# Mutating a nanobody against an AlpA family phage regulatory protein

The target was an AlpA family phage regulatory protein from an unclassified Brevundimonas.

Target sequence: MVRLPLNGSHTVTTHNNDDAALREFDTLPDAAFVRIGTVARLYSATPASVWRWVKRDGFPQPRKLGPQVTAWNVGEVRRHLTQLQAAG

Starting nanobody, numbered sequentially along the chain: QVQLQESGGGLVQPGGSLRLSCTASESEFRALHMGWYRQISGKERELVARIFIPFGDADYSDSVKGRFTITRDNTKNTVYLQMNSLKRGDTAVYYCNARFYRSSKIKFIWGQGTQVTVSS

Folding the sequences together gives this model.
Amino acid sequence: MVRLPLNGSHTVTTHNNDDAALREFDTLPDAAFVRIGTVARLYSATPASVWRWVKRDGFPQPRKLGPQVTAWNVGEVRRHLTQLQAAG
Amino acid sequence: QVQLQESGGGLVQPGGSLRLSCTASESEFRALHMGWYRQISGKERELVARIFIPFGDADYSDSVKGRFTITRDNTKNTVYLQMNSLKRGDTAVYYCNARFYRSSKIKFIWGQGTQVTVSS
């Protein structure tokens, strides 16, 4: 979460700990994978919401990468976020 | 550039109601999330309610669950916060927030804030 001035002016700071997972995501290649915590932050949602949304048509599907390791492909998440914002 | 226009604040007695609205002025693409944070005097800004615009799922802080309801009108790029059963502890500046994924980065925009005062 970014820190804002008291008088309502808009300011974005990249030094905030609330942004760490999002900054890390921005540097990842499309072939990389991220876990539920990062996905939830990207969608500004709870993990419970993300797991509910996985059941919707077109939501990025997690993959099992090993025992107890479930993750999402970064490229698929990026494409989905872009599609959700398209006008229409 | 997206701008947020807020309205609906004011002075109300305990137990009363107010409805806040927030409209995103840009029509070229849709915010992923819109909602409100509030700043109670002497405290840091805290989440009140937010809605995931594409699916309509809403999230609330524990302090407002059951009393506040956030809804969306995607045809107007507007969200509403219905604030019922208001308490003196709800007195704060309420800031609309919108969150976007733009140019491969998460971006967000804050409104100017609207004062809500609950007082007899």

Every structure and binding outcome here was computed rather than measured.

## Trial 1: R99H

The model suggested that R99H left affinity higher than before. This CDR3 arginine had hydrogen-bonded to the target's S44 and R41 backbone, whereas histidine only grazed S44, and the nanobody shifted. Those lost bonds did not explain the gain, but the mutant became the incumbent, the design to beat.

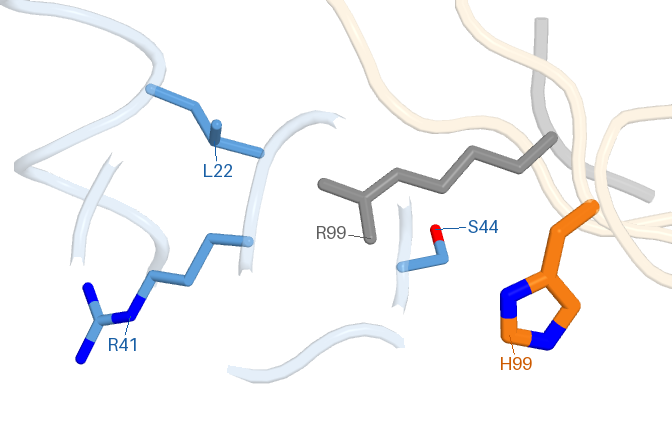
R99H with target residues L22, R41 and S44, showing the old side chain in gray, the new one in orange and the target in blue. The close-ups each come from a single predicted structure, whose polar contacts are dashed; the description keeps to bonds found in a majority of the models.

## Trial 2: R30S/Y101F

After R30S/Y101F, predicted binding was worse than the incumbent's. R30 in CDR1 and Y101 in CDR3 had both used their backbones to hydrogen-bond to target Q85, and the tyrosine had also rested against target L42 and L81. The mutant could not be placed reliably, so its contacts were unknown.

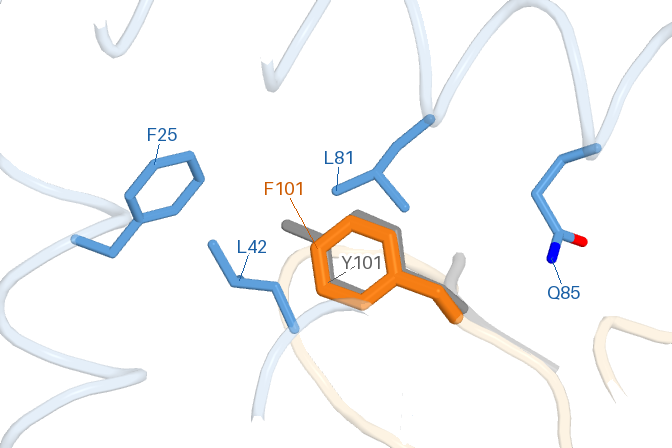
Y101F with target residues F25, L42, L81 and Q85.

## Trial 3: R30S

R30S alone amounted to a predicted downgrade. Serine still touched target Q85 and bonded to its backbone, but the nanobody's L32 lost Q85, and its F52 and F55 lost target L84. In this background, the swap seemed to loosen the surrounding packing.

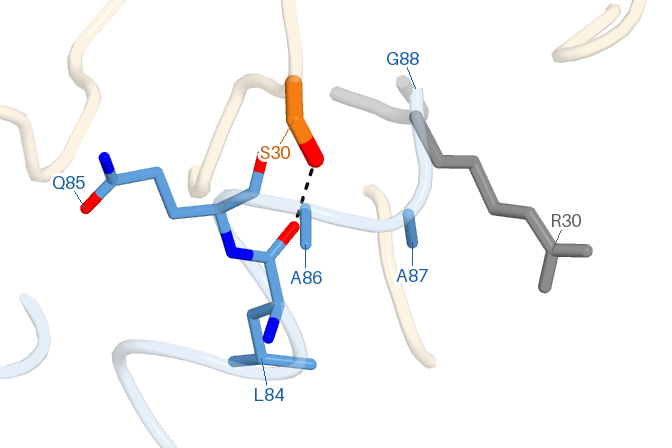
R30S with the target stretch from L84 to G88.

## Trial 4: F100P/Y101D

Carrying F100P/Y101D, the nanobody formed a weaker modelled interaction than the incumbent. In CDR3, F100 had only brushed target Q85, and proline made no lasting contact. D101 hydrogen-bonded to Q85 but gave up tyrosine's packing against target L42 and L81, and the binder moved. A charged side chain probably suited those leucines poorly, though proline might also have distorted the loop.

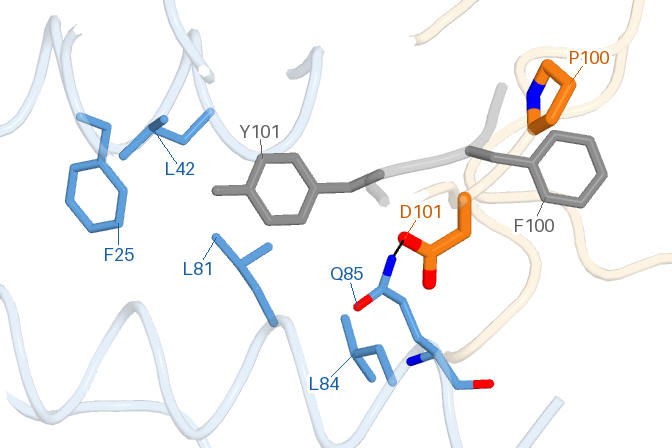
F100P/Y101D with target residues L42, L81, L84 and Q85.

## Trial 5: L32R

L32R was a large loss for predicted binding. The CDR1 leucine had nestled against target L81, L84 and Q85, and with arginine no dependable binding geometry emerged. A long, charged side chain was probably hard to accommodate on that largely hydrophobic patch.

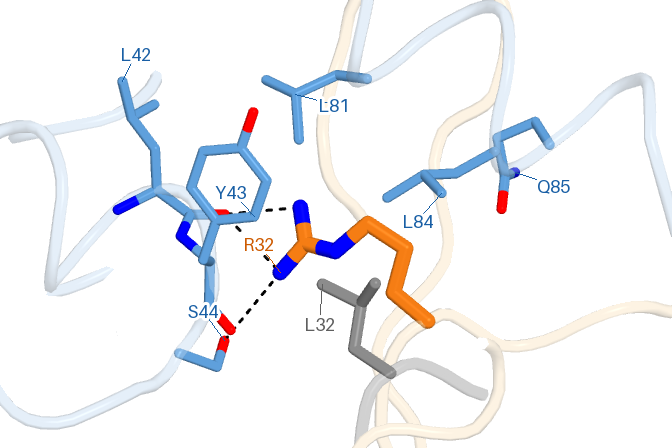
L32R with target residues Y43, L81, L84 and Q85.

## Trial 6: F29Y/F55M

The model suggested that F29Y/F55M left affinity far lower than before. F29 in CDR1 had touched target Q85, while F55 in CDR2 had lain against target W53, R56, F59 and L84. The mutant's placement was uncertain. Removing a ring from an aromatic cluster was a plausible cause, but the two mutations were not separated.

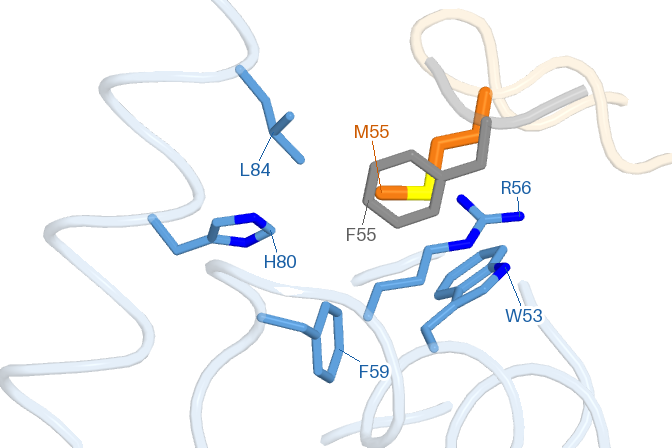
F55M with target residues W53, R56, F59 and L84.

## Trial 7: F52L

With F52L, computed binding was far worse than the incumbent's. This CDR2 phenylalanine had contacted target Y43, W53 and L84, and the leucine version found no convincing fit. Leucine is hydrophobic too, so the ring's size or flat face probably mattered.

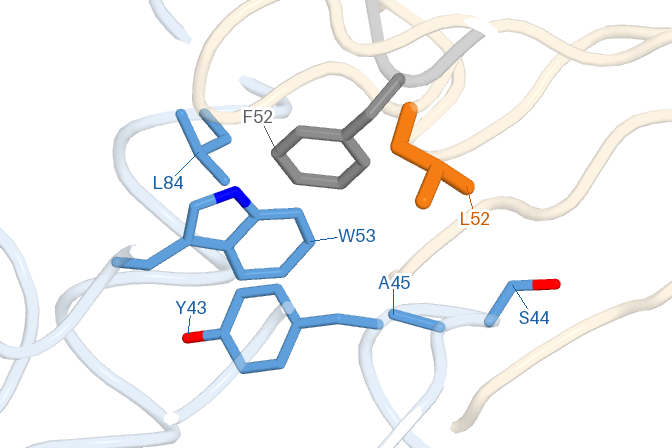
F52L with target residues Y43, A45, W53 and L84.

## Trial 8: F52Q/I106Q

F52Q/I106Q came out as a downgrade in the model. Q52 kept target W53 but lost Y43 and L84. In CDR3, I106 had leaned on target L22 and L42; glutamine kept L22 and bonded to the target's R41 backbone as the binder shifted. That polar contact apparently could not make up for the lost packing.

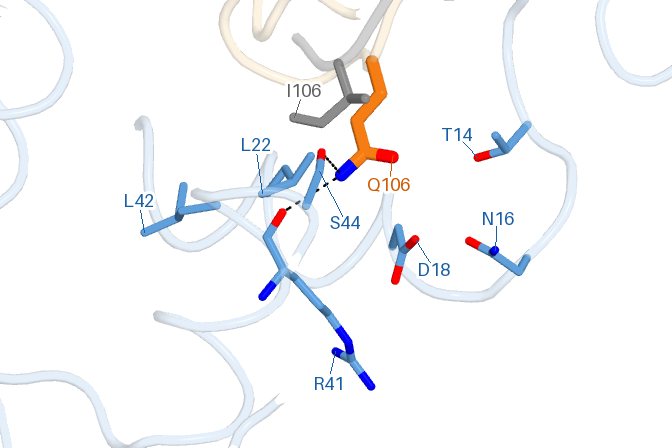
I106Q with target residues L22, R41 and L42.

## Trial 9: H33N/P54V

Carrying H33N/P54V, the nanobody formed a stronger predicted interaction than the incumbent. H33 in CDR1 had hydrogen-bonded to the target backbone at Y43 and S44, and asparagine kept only the S44 bond. In CDR2, P54 had touched target L84, whereas valine met Y43, W53 and F59. Nearby, the binder's L32 traded target L84 for Y43, and its F52 traded Y43 for A45.

Seating valine among those aromatic rings may have helped, although neither mutation was tested alone. Both were carried forward.

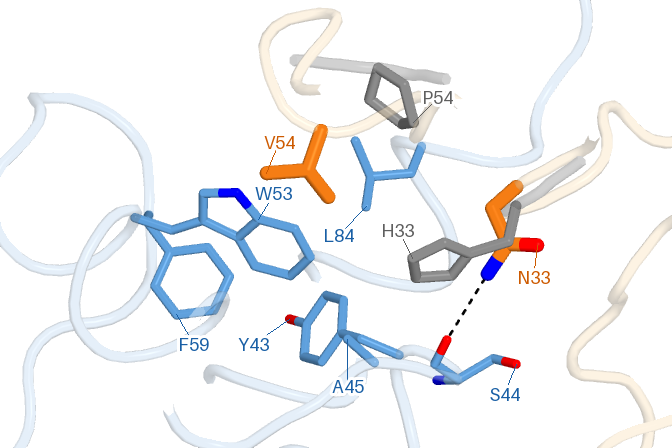
H33N/P54V with target residues Y43, S44, W53, F59 and L84.

## Trial 10: F55Q/Y101L

F55Q/Y101L was a heavy loss for modelled binding. Q55 stayed on target W53 and made a backbone hydrogen bond to R56, but no longer packed against R56 or F59. L101 retained target L81 and Q85 while losing L42. The nanobody shifted, and its R30 let go of Q85. Either missing ring could have been responsible.

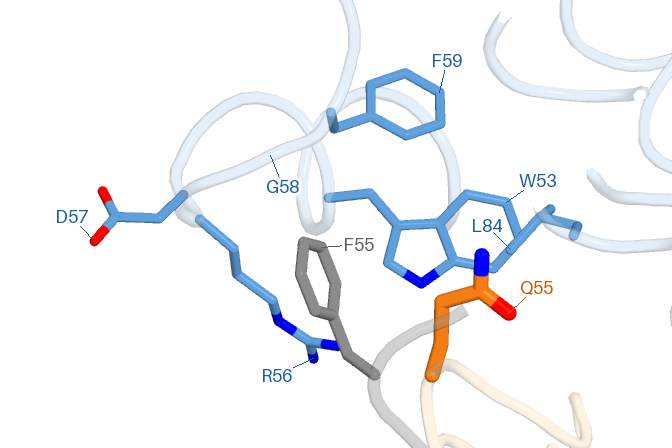
F55Q with target residues W53, R56 and F59.

## Trial 11: F52L/I106T

The model suggested that F52L/I106T left affinity much lower than the incumbent's. Both side chains shrank and the binder repositioned: L52 kept target W53 but lost A45, and T106 kept target L22 but lost L42. Given trial 7, the leucine was the likelier cause.

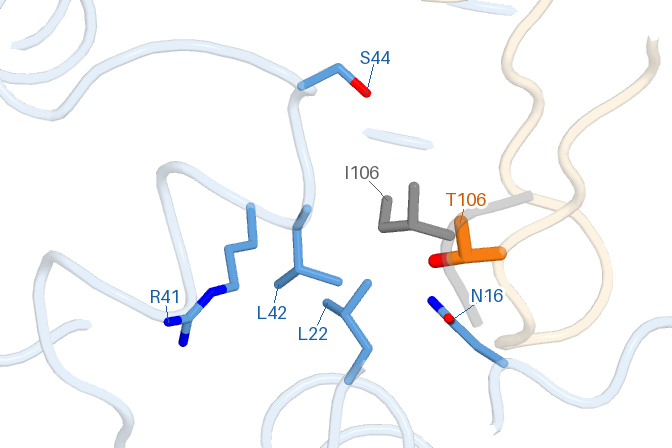
I106T with target residues L22, R41 and L42.

## Trial 12: F52L

After F52L alone, now on the incumbent carrying H33N/P54V, predicted binding was again far worse. Leucine touched target W53 without reaching A45 as phenylalanine had. A large drop therefore did not require I106T, strengthening the case for a ring at position 52.

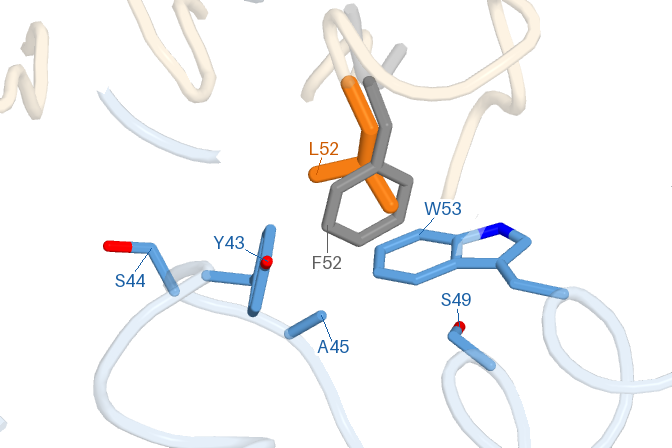
F52L with target residues Y43, A45, S49 and W53.

## Trial 13: R30S/I106P

R30S/I106P registered as a predicted upgrade. R30 had hydrogen-bonded to the target backbone at Q85 and A86, and serine bonded at L84 instead. P106 kept target L22 but released L42. As the nanobody resettled, its Y101 gained a hydrogen bond to the L42 backbone, and its L32 and Y101 both left target L81.

Proline restricts the backbone and may have held CDR3 in a useful shape. Both mutations entered the incumbent, although R30S alone had been unfavorable earlier.

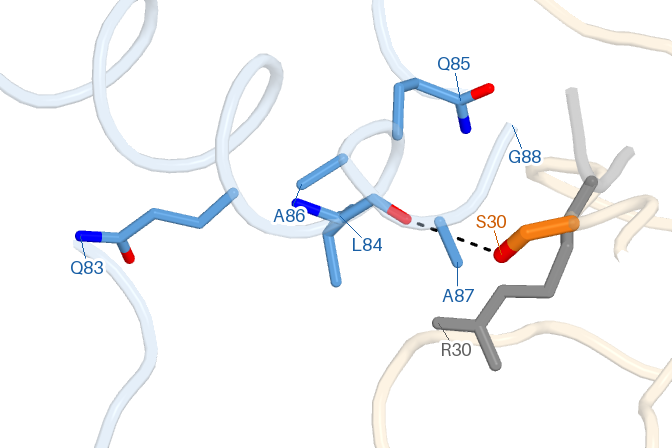
R30S with the target stretch from Q83 to G88.

## Trial 14: S104G

Carrying S104G, the nanobody formed a stronger computed interaction than the incumbent. Serine and glycine at this CDR3 position both merely skimmed target D26, so the contacts offered no explanation. Glycine may have eased a turn in the loop. The mutation was kept.

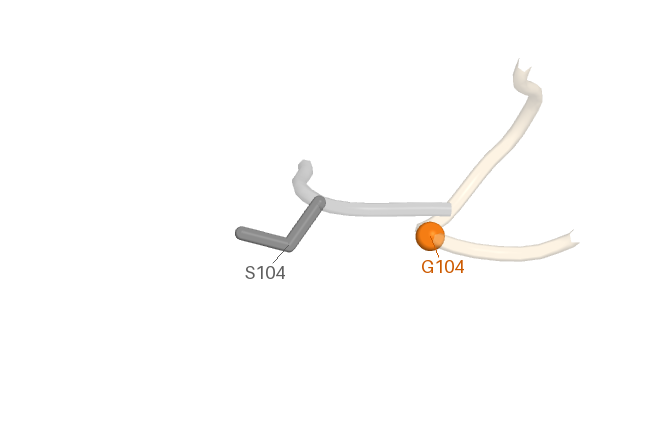
S104G, with no target residue near enough to be drawn.

## Trial 15: F55Y

F55Y was a loss for predicted binding. Tyrosine remained against target W53 and R56 and added hydrogen bonds to the target backbone at D57 and F59. However, packing against F59 disappeared, the binder moved, and its S30 lost the bond to target L84. Accommodating the hydroxyl seemed to cost more than the new bonds returned.

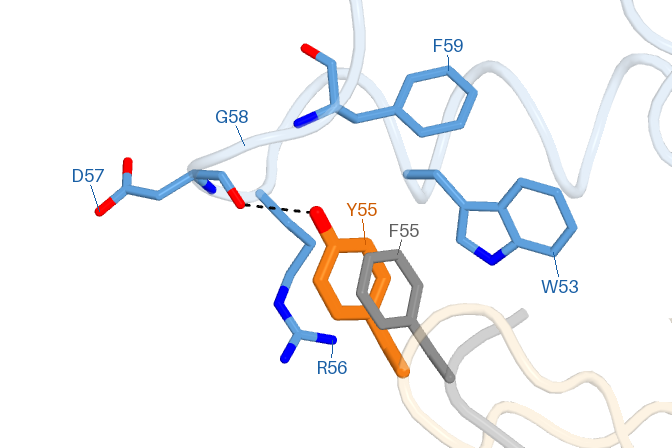
F55Y with target residues W53, R56, D57 and F59.

## Trial 16: P106I

The model suggested that the reversion P106I left affinity far lower than before. Isoleucine kept target L22 and regained L42, but the nanobody shifted, and its Y101 returned to target L81 and lost the bond to the L42 backbone. This isolated the value of proline, which probably lay in shaping the loop, since isoleucine itself touched more of the target.

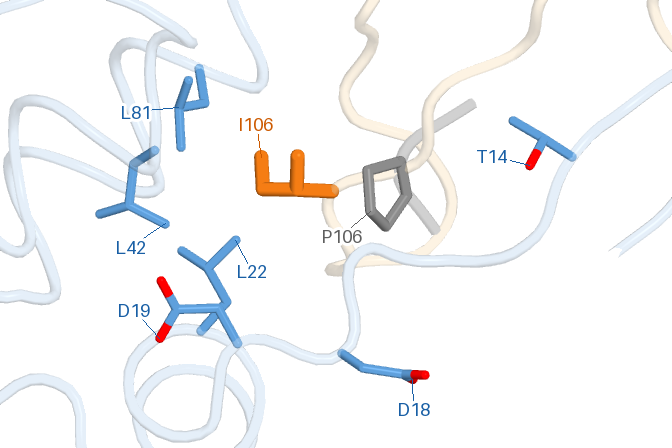
P106I with target residues T14, L22, L42 and L81.

## The final design: R30S/H33N/P54V/R99H/S104G/I106P

The best design was the incumbent from trial 14, predicted to bind far better than the starting nanobody, with a confidently modelled interface.

Final sequence: QVQLQESGGGLVQPGGSLRLSCTASESEFSALNMGWYRQISGKERELVARIFIVFGDADYSDSVKGRFTITRDNTKNTVYLQMNSLKRGDTAVYYCNAHFYRSGKPKFIWGQGTQVTVSS

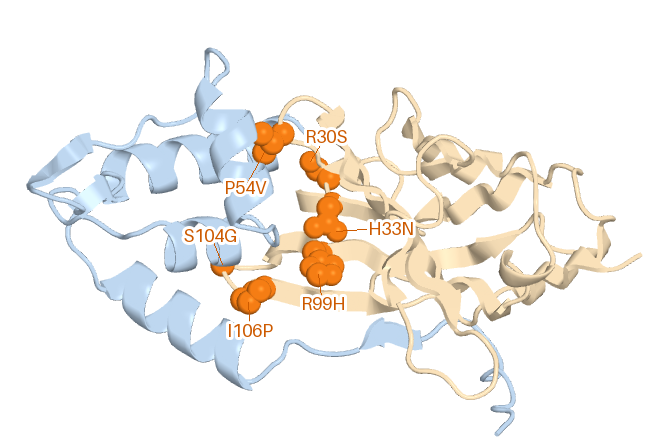
The final complex, with the target in pale blue, the nanobody in pale orange and the side chains that differ from the start as orange spheres.

## What this target wants from a binder

The predictions favored a hydrophobic CDR2 gathered around target W53. The binder's F52 reached target A45, its V54 met Y43 and F59, and its F55 covered R56 and F59. Phenylalanine was preferred over leucine at position 52 and over tyrosine at 55. Beside this cluster, the binder's acidic D57 and D59 formed salt bridges with target R52, though neither was varied.

In CDR1, the favored design set hydrophobic L32 against target Y43, while small, polar S30 and N33 bonded to the target backbone at L84 and S44. Those two arrived in paired mutations, so their individual value remained uncertain. In CDR3, the predictions favored H99 beside target S44, glycine at 104 and proline at 106 against target L22, with the binder's Y101 bonding to the L42 backbone.

The changes to avoid, by these predictions, were arginine at binder position 32, isoleucine in place of P106, and the tested replacements of F52 or F55. Every variant lacking Y101 also fared worse, though each carried a second mutation. Extra hydrogen bonds were no guarantee of better predicted binding, and aromatic packing and loop shape appeared to matter more.